# Reading a minibinder's interface with a LEA type 2 family protein

Target, a LEA type 2 family protein from Cryomorphaceae: MQTFLRSKALFPLLSLVLLLTSCTYENVDVEDVTGVKIQKLDKNGISFTAKLKINNPNNYKIHITSTDADLFLDGRKAGKAELENKMVIPANFNDEIEAKVRTDFEGGSLQLIPIILGAAVSKRVSLQAKGTLKARSFIIGQKFDFDYSHEAKF

Starting binder, 94 residues long: SMQDEPSKMLDDIMKDGSEEIFKVMQESLEVEVDKIQEEKKEYKVLLKTDKELAKIYKKNIKRKEKFIDKKLENFKKNGGSVKAVKKLRKKLHQ

Predicted structure:
């Protein structure tokens, strides 16, 4: 959670009152997607893990409670990206965290067959996850948009 | 180990052996070959107008040709039409 109220002109007493009355996340970033490993790929779907470099400077942990995102393989929509692990971003955290993602291919689409041929040749695929997530602390819940892409090797 | 997961998936799909699966793969390859031929036309124009950009185009076209050749070979290996592969390979390298 990023705040724009970093000015030294912010009054100490007013800042304290605003913090007590305005419960928002500050300066939480996904700084990098440092690795993606495909765990399973078959005609029914794909499972992968992603390592995310996350900075949470807050004194409280943040729970990722739900996602509503699409997975794209080489630019073609494959299905919904479902988060399989409970993601909790610890307080005062600046390190890597792992997301486990599963996508069931929608309708067994013949459109994915050309992508699989390309991946069989190159031994890699471009993964893109785009959508929204909901995050919650003990104080407040918020919804965030995201659009991350990474090339994965088999 | 996740080695060859897309190869396993391709093999599983090709076991169905449906004419529709082979047709989808072949049509996709035909589109890729056609796109390369359009890029080659653009390259020929660039040779006359911007030789440095033309060099970049040529390098990219050669990379794509190599990749499509590998796809054509893999398609043939998995039961794709030998005649179609031969025709597409000729067109690819025109």
């Amino acid at each position: 959670m990023q705040t724009f109220l970093r000015s030294k002109a912010l009054f100490p007493l007013l800042s304290l009152v605003l913090l007590l009355t305005s419960c928002t996340y500050e300066n939480v970033d996904v700084e990098d997607v440092t690795g993606v490993k495909i765990q399973k790929l078959d005609k029914n779907g794909i499972s992968f893990t992603a390592k995310l470099k996350i900075n949470n400077p807050n004194n409280y942990k943040i729970h990722i409670t739900s996602t509503d995102a699409d997975l794209f393989l080489d630019g073609r929509k494959a299905g919904k990206a479902e988060l399989e692990n409970k993601m909790v971003i610890p307080a005062n955290f600046n390190d890597e965290i792992e997301a486990k993602v599963r996508t069931d291919f929608e309708g067994g689409s013949l459109q994915l067959i050309p992508i699989i041929l390309g991946a069989a040749v190159s031994k890699r695929v471009s993964l893109q996850a785009k959508g929204t997530l909901k995050a919650r602390s003990f104080i407040i819940g918020q919804k965030f948009d995201f659009d991350y892409s990474h090339e994965a090797k088999f | 180990s996740m080695q060859d997961e897309p190869s396993k998936m391709l093999d599983d799909i090709m076991k169905d052996g449906s004419e529709e699966i082979f047709k989808v793969m072949q049509e996709s390859l035909e589109v890729e070959v056609d796109k390369i031929q359009e890029e080659k036309k653009e390259y020929k124009v660039l040779l006359k107008t911007d030789k440095e950009l033309a060099k970049i185009y040529k390098k990219n076209i050669k990379r794509k040709e190599k990749f499509i050749d590998k796809k054509l070979e893999n398609f043939k290996k998995n039961g794709g039409s030998v005649k179609a592969v031969k025709k597409l390979r000729k067109k690819l390298h025109q």

The site centres on a largely helical stretch of the target from Ser109 to Val121, which includes the hydrophobic Leu110, Ile113, Ile116 and Leu117. Nearby strands contribute Ile38, Leu41 and Asp42, and loops supply Lys43, Phe105, Lys123 and Phe154.

All structures and binding effects described here are computed, and none has been measured. Each trial adds mutations to the parent, meaning the best design so far. Mutations are always in the binder.

## Binder helices 2 and 3

Q: Trial 1 introduces Ile21Thr, Lys64Ala and Asn78Tyr. Do they leave the binder's affinity unchanged?

A: No, predicted affinity rises greatly. The starting binder has no reliable placement on the target, whereas this variant docks with Thr21, on helix 2, against target Ile113. Threonine is smaller and more polar than isoleucine but keeps a methyl group that can meet a hydrophobic neighbour. Ala64 and Tyr78, on binder helix 3, make no lasting target contact, so the contacts do not reveal which mutation matters. All three carry forward in the new parent.

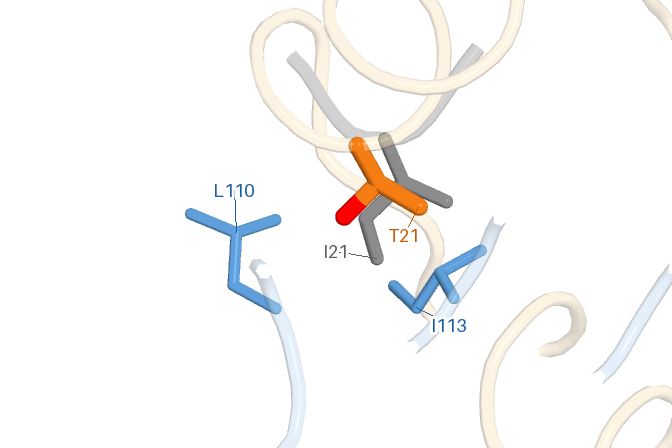
Ile21Thr near target Leu110 and Ile113, with the old side chain in gray, the new one in orange and target residues in blue. Here and below, any dashes link polar atoms that lie close in one sampled model; the discussion ignores those that don't recur across predictions.

## Around target Pro114 and Leu117

Q: True or false: Leu10Tyr and Lys71Phe, in trial 2, change binding very little.

A: False; predicted binding deteriorates sharply. In the parent, Leu10 on helix 1 rests against target Ile116 and Leu117, but tyrosine keeps only Leu117. Phe71 on helix 3 retains the lysine's contact with target Leu117 and adds Ala120. The binder shifts, gaining some contacts while its Pro6 leaves target Leu41 and its Thr21 leaves target Ile113. The aromatic rings may fit this surface poorly. The parent stays.

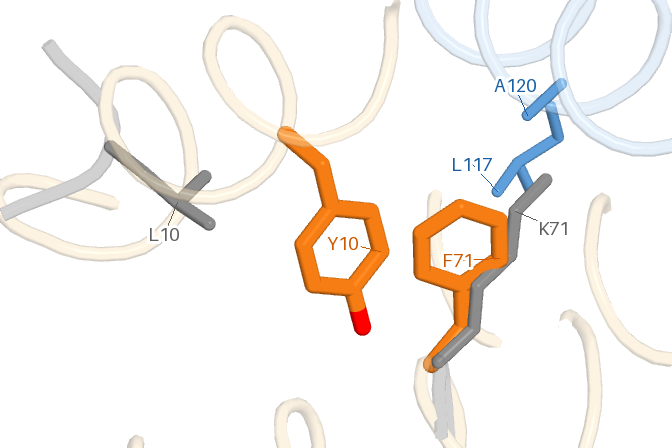
Lys71Phe and Leu10Tyr near target Leu117 and Ala120, with the parent overlaid on the new pose.

Q: How do Ser28Tyr, Lys70Tyr and Lys71Asn affect affinity in trial 3?

A: Predicted affinity falls steeply, and the variant has no dependable docking position. The parent's Ser28 touches target Pro114, while its Lys70 and Lys71 lie against target Val121 and Leu117, respectively. Lysine's long hydrocarbon stem can cover nonpolar surface that asparagine may miss, and the tyrosines may be too bulky. These effects cannot be separated here.

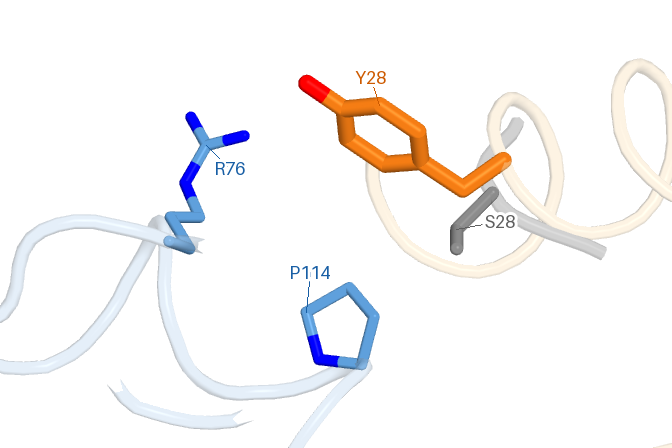
Ser28Tyr, overlaid on the parent's pose, with target Arg76 and Pro114.

## Binder helix 1 and its neighbours

Q: Does affinity stay the same with Glu5Asn and Ser7Ala in trial 4?

A: No, computed affinity drops. Binder Glu5 leans on target Phe154, whereas the shorter asparagine only grazes target Lys123. Binder position 7 brushes target Ala120 and Lys123 as either serine or alanine. The lost Phe154 contact is thus a plausible cause, though neither mutation is tested alone.

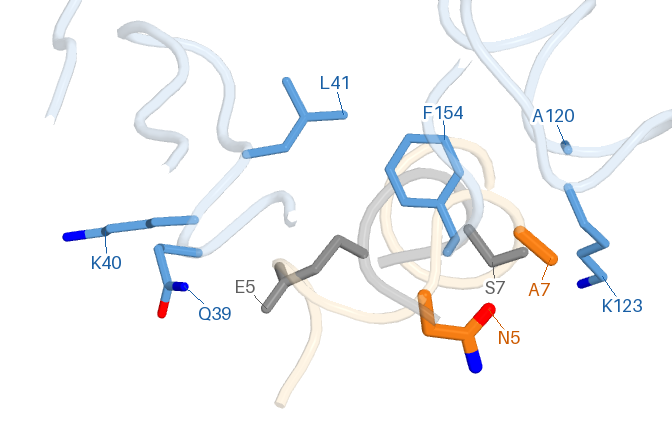
Glu5Asn and Ser7Ala with target residues including Ala120, Lys123 and Phe154.

Q: True or false: with Met9Arg and Val24Leu, the trial 5 variant binds much like the parent.

A: False; modelled binding is far weaker, with no settled placement. The parent's Met9 nestles among target Leu41, Asp42, Lys43, Phe105 and Ile116. Arginine would bring a charge into this partly hydrophobic recess, probably at a cost despite the nearby aspartate. On helix 2, Val24 meets target Leu110 and Pro114, where a longer leucine might not fit.

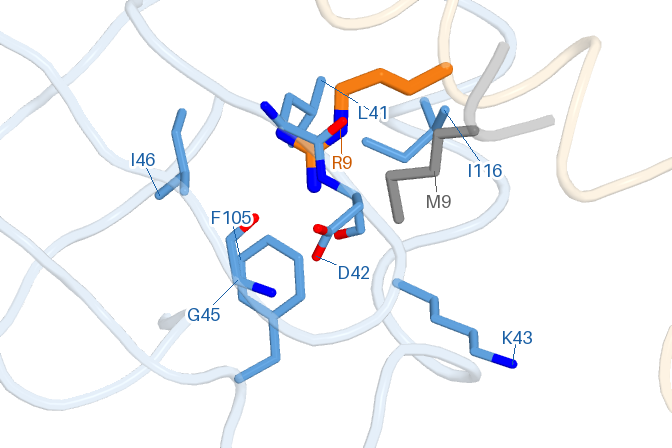
Met9Arg, overlaid on the parent's pose, among target residues including Leu41, Asp42, Lys43, Phe105 and Ile116.

## Along the target helix to Lys123

Q: What do Met25Tyr and Lys71Leu do to affinity in trial 6?

A: Predicted affinity decreases. Both positions keep their target partners: Ile113 and Leu117 for residue 25, and Leu117 for residue 71. Elsewhere, binder Pro6 loses target Leu41 and Ala119, and binder Thr21 loses target Ile113. New contacts, including a hydrogen bond from binder Arg63 to the backbone of target Val121, apparently do not compensate. Replacing flexible side chains with stiffer shapes may disturb the fit some distance away.

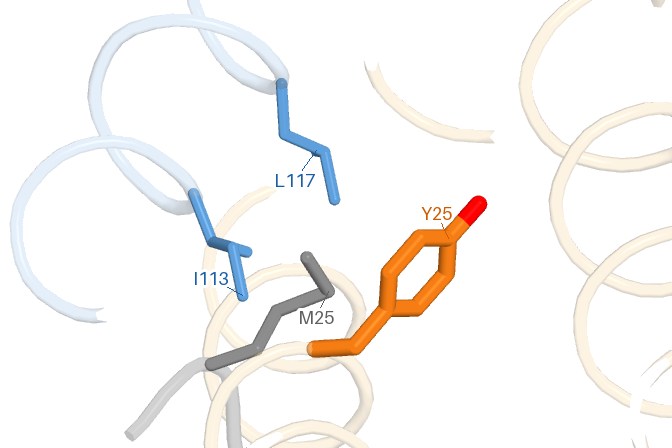
Met25Tyr beside target Ile113 and Leu117.

Q: Trial 7 makes Asp4Ser and Leu10Gln. Is affinity unaffected?

A: No, it is predicted to drop heavily, and no clear binding arrangement emerges. Serine cannot supply the salt bridge that binder Asp4 forms with target Lys123. Glutamine puts a polar amide where leucine meets target Ile116 and Leu117, whose side chains offer no hydrogen bonds. Either change could contribute.

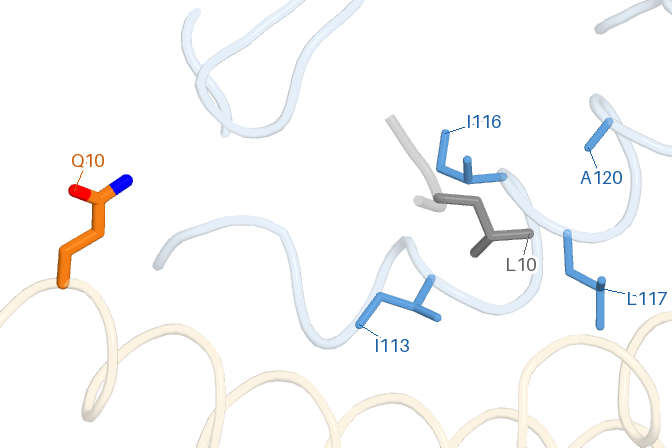
Leu10Gln, overlaid on the parent's pose, with target Ile113, Ile116, Leu117 and Ala120.

Q: True or false: Leu10Ala, Glu20Ala and Lys71Ala make little difference in trial 8.

A: False; computed binding worsens greatly, and the docking becomes uncertain. The parent's Leu10 covers target Ile116 and Leu117, its Glu20 lies against target Leu110, and its Lys71 reaches target Leu117. Alanine suits helices, but a lone methyl group probably cannot span the same gaps.

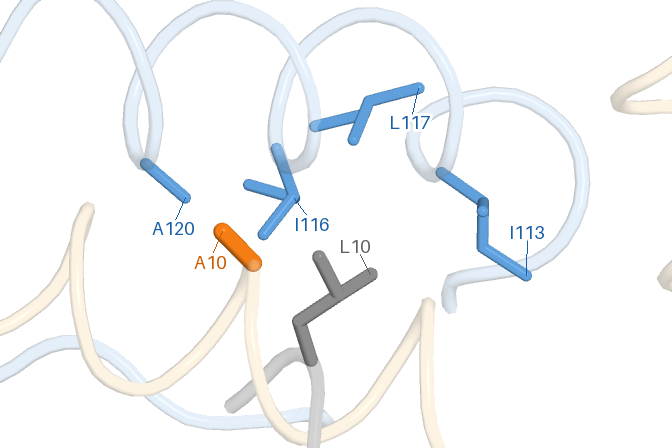
Leu10Ala, overlaid on the parent's pose, with target Ile113, Ile116, Leu117 and Ala120.

## Near target Leu41 and Phe154

Q: How does affinity respond to Pro6Val, Met9Thr and Leu10Lys in trial 9?

A: It decreases sharply in the prediction, leaving no trustworthy pose. The parent's Pro6 sits among target Leu41, Ala119, Ala120 and Phe154, and its Met9 and Leu10 continue that nonpolar face toward target Ile116. Valine and threonine branch close to the backbone, which helices tend to dislike. Threonine also lacks methionine's reach, and lysine adds charge, so several causes are possible.

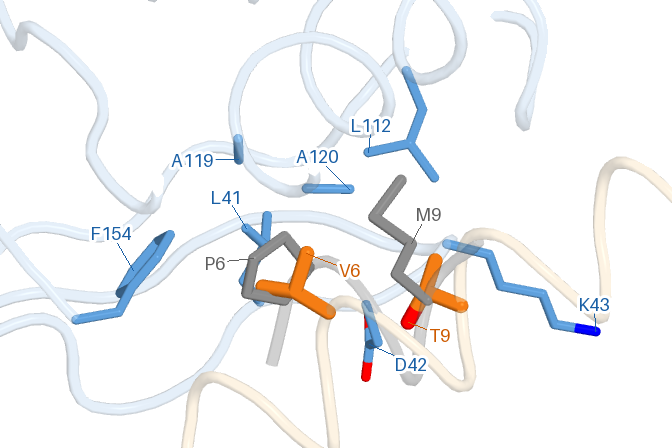
Pro6Val and Met9Thr with target residues including Leu41, Lys43, Ala120 and Phe154.

Q: Do Asp4Lys and Leu47Ser, in trial 10, leave affinity as it is?

A: No, predicted affinity declines. Binder Asp4 pairs with target Lys123, but lysine carries the same charge as that partner and finds no stable contact. Binder Pro6, Met9 and Phe67 also lose target Leu41, Lys43 and Gly118, respectively. Position 47 on helix 2 has no persistent target contact in either form, making charge reversal the likelier explanation.

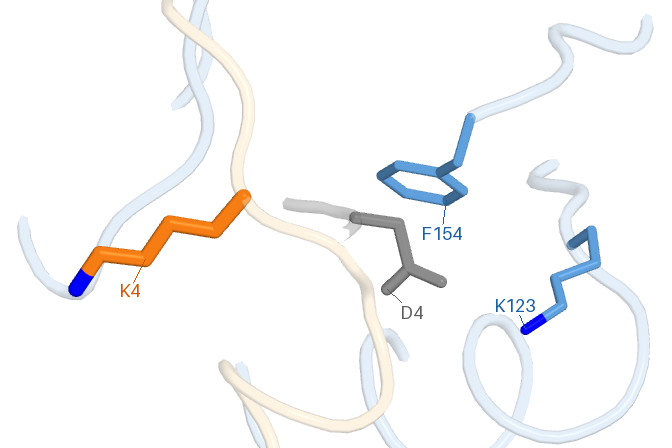
Asp4Lys with target Lys123 and Phe154.

## Facing target Leu110 through Val121

Q: True or false: Leu10Lys and Val24Ala hardly alter binding in trial 11.

A: False; binding is expected to be far poorer, and the variant cannot be placed reliably. Lysine brings charge to the spot facing target Ile116 and Leu117, while alanine shortens the side chain that meets target Leu110 and Pro114. Both plausibly weaken the hydrophobic fit.

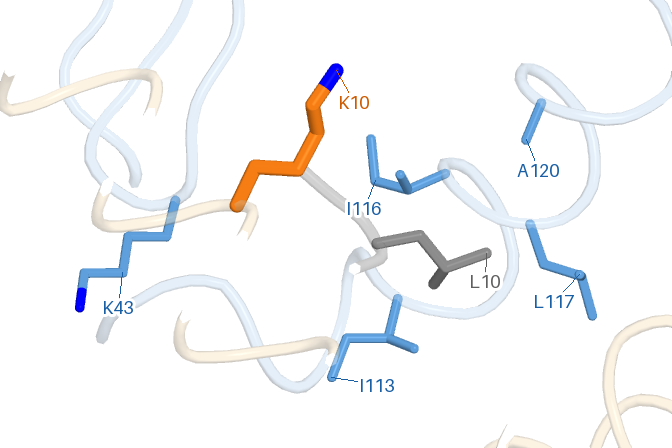
Leu10Lys, overlaid on the parent's pose, with target residues including Ile113, Ile116 and Leu117.

Q: What is the effect of Ile13Glu and Lys70Ser in trial 12?

A: Modelled affinity decreases greatly, with no well-defined complex. Ile13, on binder helix 1, touches target Lys43 and Ile113. Glutamate could in principle pair with that lysine, but it would also put charge against the isoleucine. Serine at binder position 70 may additionally be too short to reach target Val121.

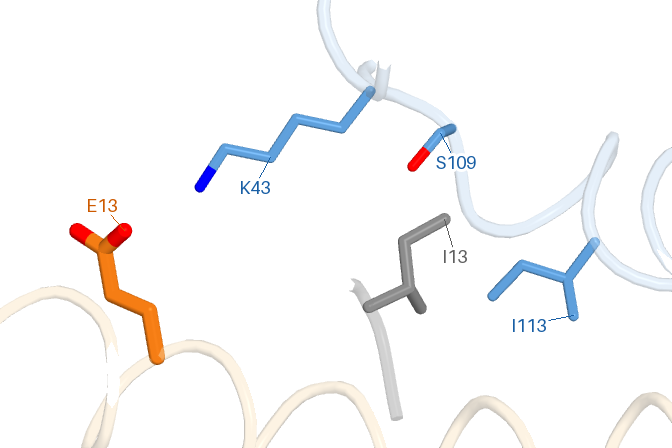
Ile13Glu, overlaid on the parent's pose, with target Lys43, Ser109 and Ile113.

Q: Does affinity hold steady with Leu10Thr and Lys71Arg in trial 13?

A: No, predicted affinity plunges, and the binder's position is unresolved. Arginine preserves the charge and long stem of the lysine beside target Leu117. Threonine is shorter and more polar than the leucine against target Ile116 and Leu117. Suspicion falls on position 10, since every replacement there accompanies a large loss, though always alongside other mutations.

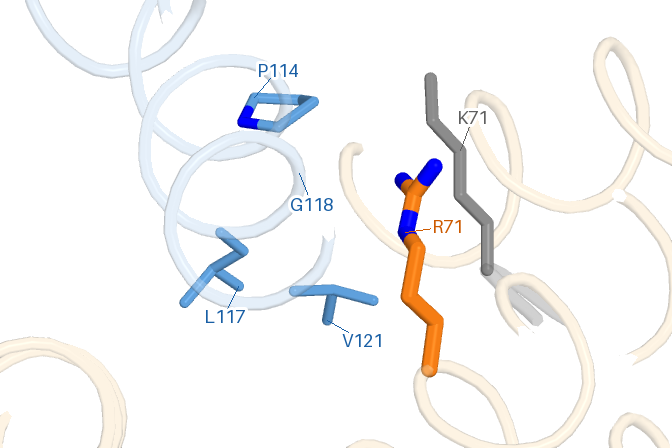
Lys71Arg with target Pro114, Leu117, Gly118 and Val121.

## The start of helix 1 and the interface edges

Q: True or false: Glu5Lys and Ser28Val leave binding about the same in trial 14.

A: False; computed binding deteriorates severely, without a convincing pose. Lysine reverses the charge of the binder residue touching target Phe154 and may be repelled by target Lys123. Valine, like tyrosine earlier, adds bulk where serine meets target Pro114. Neither explanation is isolated, and the parent is still the trial 1 design.

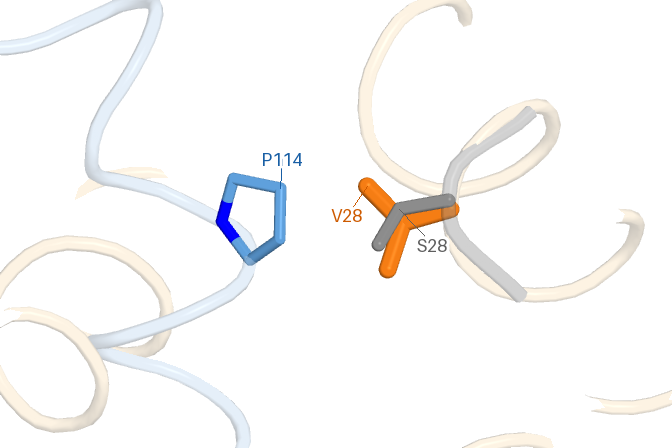
Ser28Val, overlaid on the parent's pose, with target Pro114.

Q: How do Met2Leu and Pro6Ala affect affinity in trial 15?

A: Predicted affinity increases. Binder Met2 has no regular partner, but leucine reaches the hydrophobic target residues Ile38 and Phe154. Ala6 keeps only Phe154 among the proline's target partners. The binder shifts: its Gln3 hydrogen-bonds to the backbone of target Phe154, and its Ile13 and Leu29 gain target Ser109 and Leu117, respectively. Some helix 2 contacts disappear, including Thr21 with target Ile113. The new grip near the binder's tip may outweigh those losses, and both mutations carry forward in the new parent.

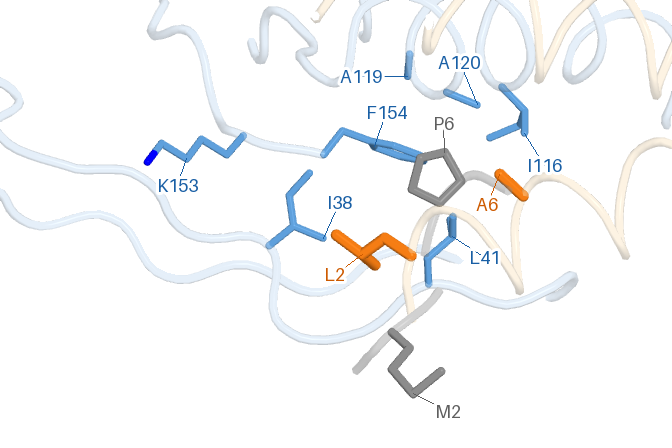
Pro6Ala and Met2Leu with target residues including Ile38, Leu41, Ala120 and Phe154.

Q: Do Lys8Asp and Asn74Ser leave affinity unchanged in trial 16?

A: No, predicted affinity rises. Neither position, on helices 1 and 3 respectively, holds a target contact before or after. Binder Leu10 gains target Ile113, but the contacts do not explain how the mutations help. Both are kept.

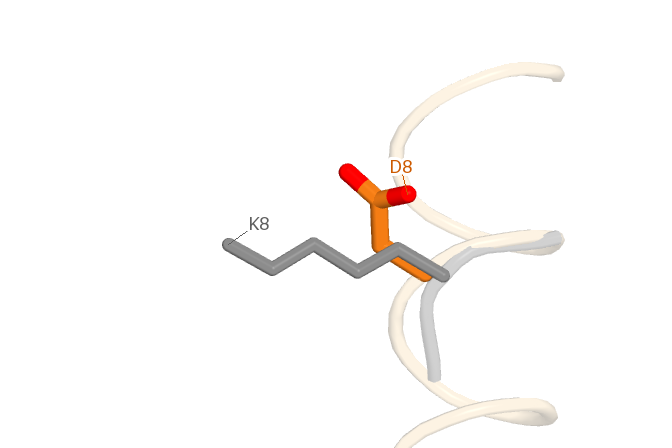
Lys8Asp, with no target residue near enough to be drawn.

## What this target wants from a binder

The best design overall comes from trial 16. It carries Met2Leu, Pro6Ala, Lys8Asp, Ile21Thr, Lys64Ala, Asn74Ser and Asn78Tyr, and is predicted to bind far better than the start, through a confidently modelled interface.

Final binder: SLQDEASDMLDDIMKDGSEETFKVMQESLEVEVDKIQEEKKEYKVLLKTDKELAKIYKKNIKRAEKFIDKKLESFKKYGGSVKAVKKLRKKLHQ

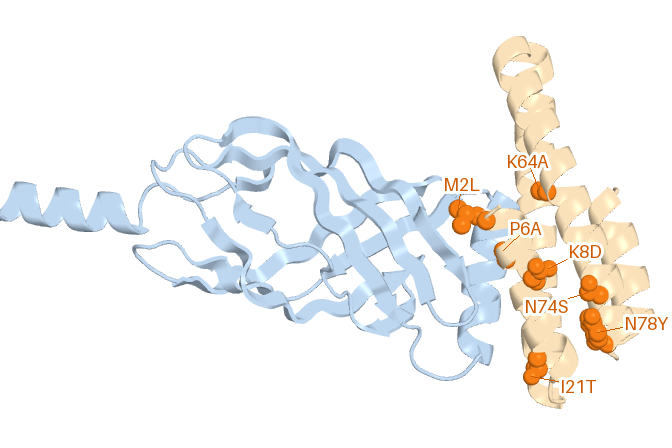
The final complex, with the target in pale blue, the binder in pale orange and side chains that differ from the start as orange spheres.

The predictions favor a nonpolar face on binder helix 1. Leu10 covers target Ile113, Ile116 and Leu117, flexible Met9 reaches from target Leu41 to Ile116, and Ile13 meets target Ser109 and Ile113. At the tip, they favor hydrophobic Leu2 together with small Ala6 against target Phe154, while polar Gln3 hydrogen-bonds to the target backbone at Ala120 and Phe154.

The other helices extend this cover. Binder Glu20 and Thr21 meet target Leu110, and binder Val24 and Met25 meet target Ile113. Binder Leu29, Glu32, Phe67 and Ile68 surround the target's Leu117 and Val121 patch.

Because mutations always come in groups, the cautions are inferences. The predictions disfavor charged or polar replacements at binder positions 9, 10 and 13, and smaller or aromatic substitutes for Leu10. They also lean toward keeping acidic residues at 4 and 5, valine at 24, a small serine at 28, and lysines at 70 and 71. Above all, they favor hydrophobic side chains sized to fit the target helix, with no general reward for added bulk.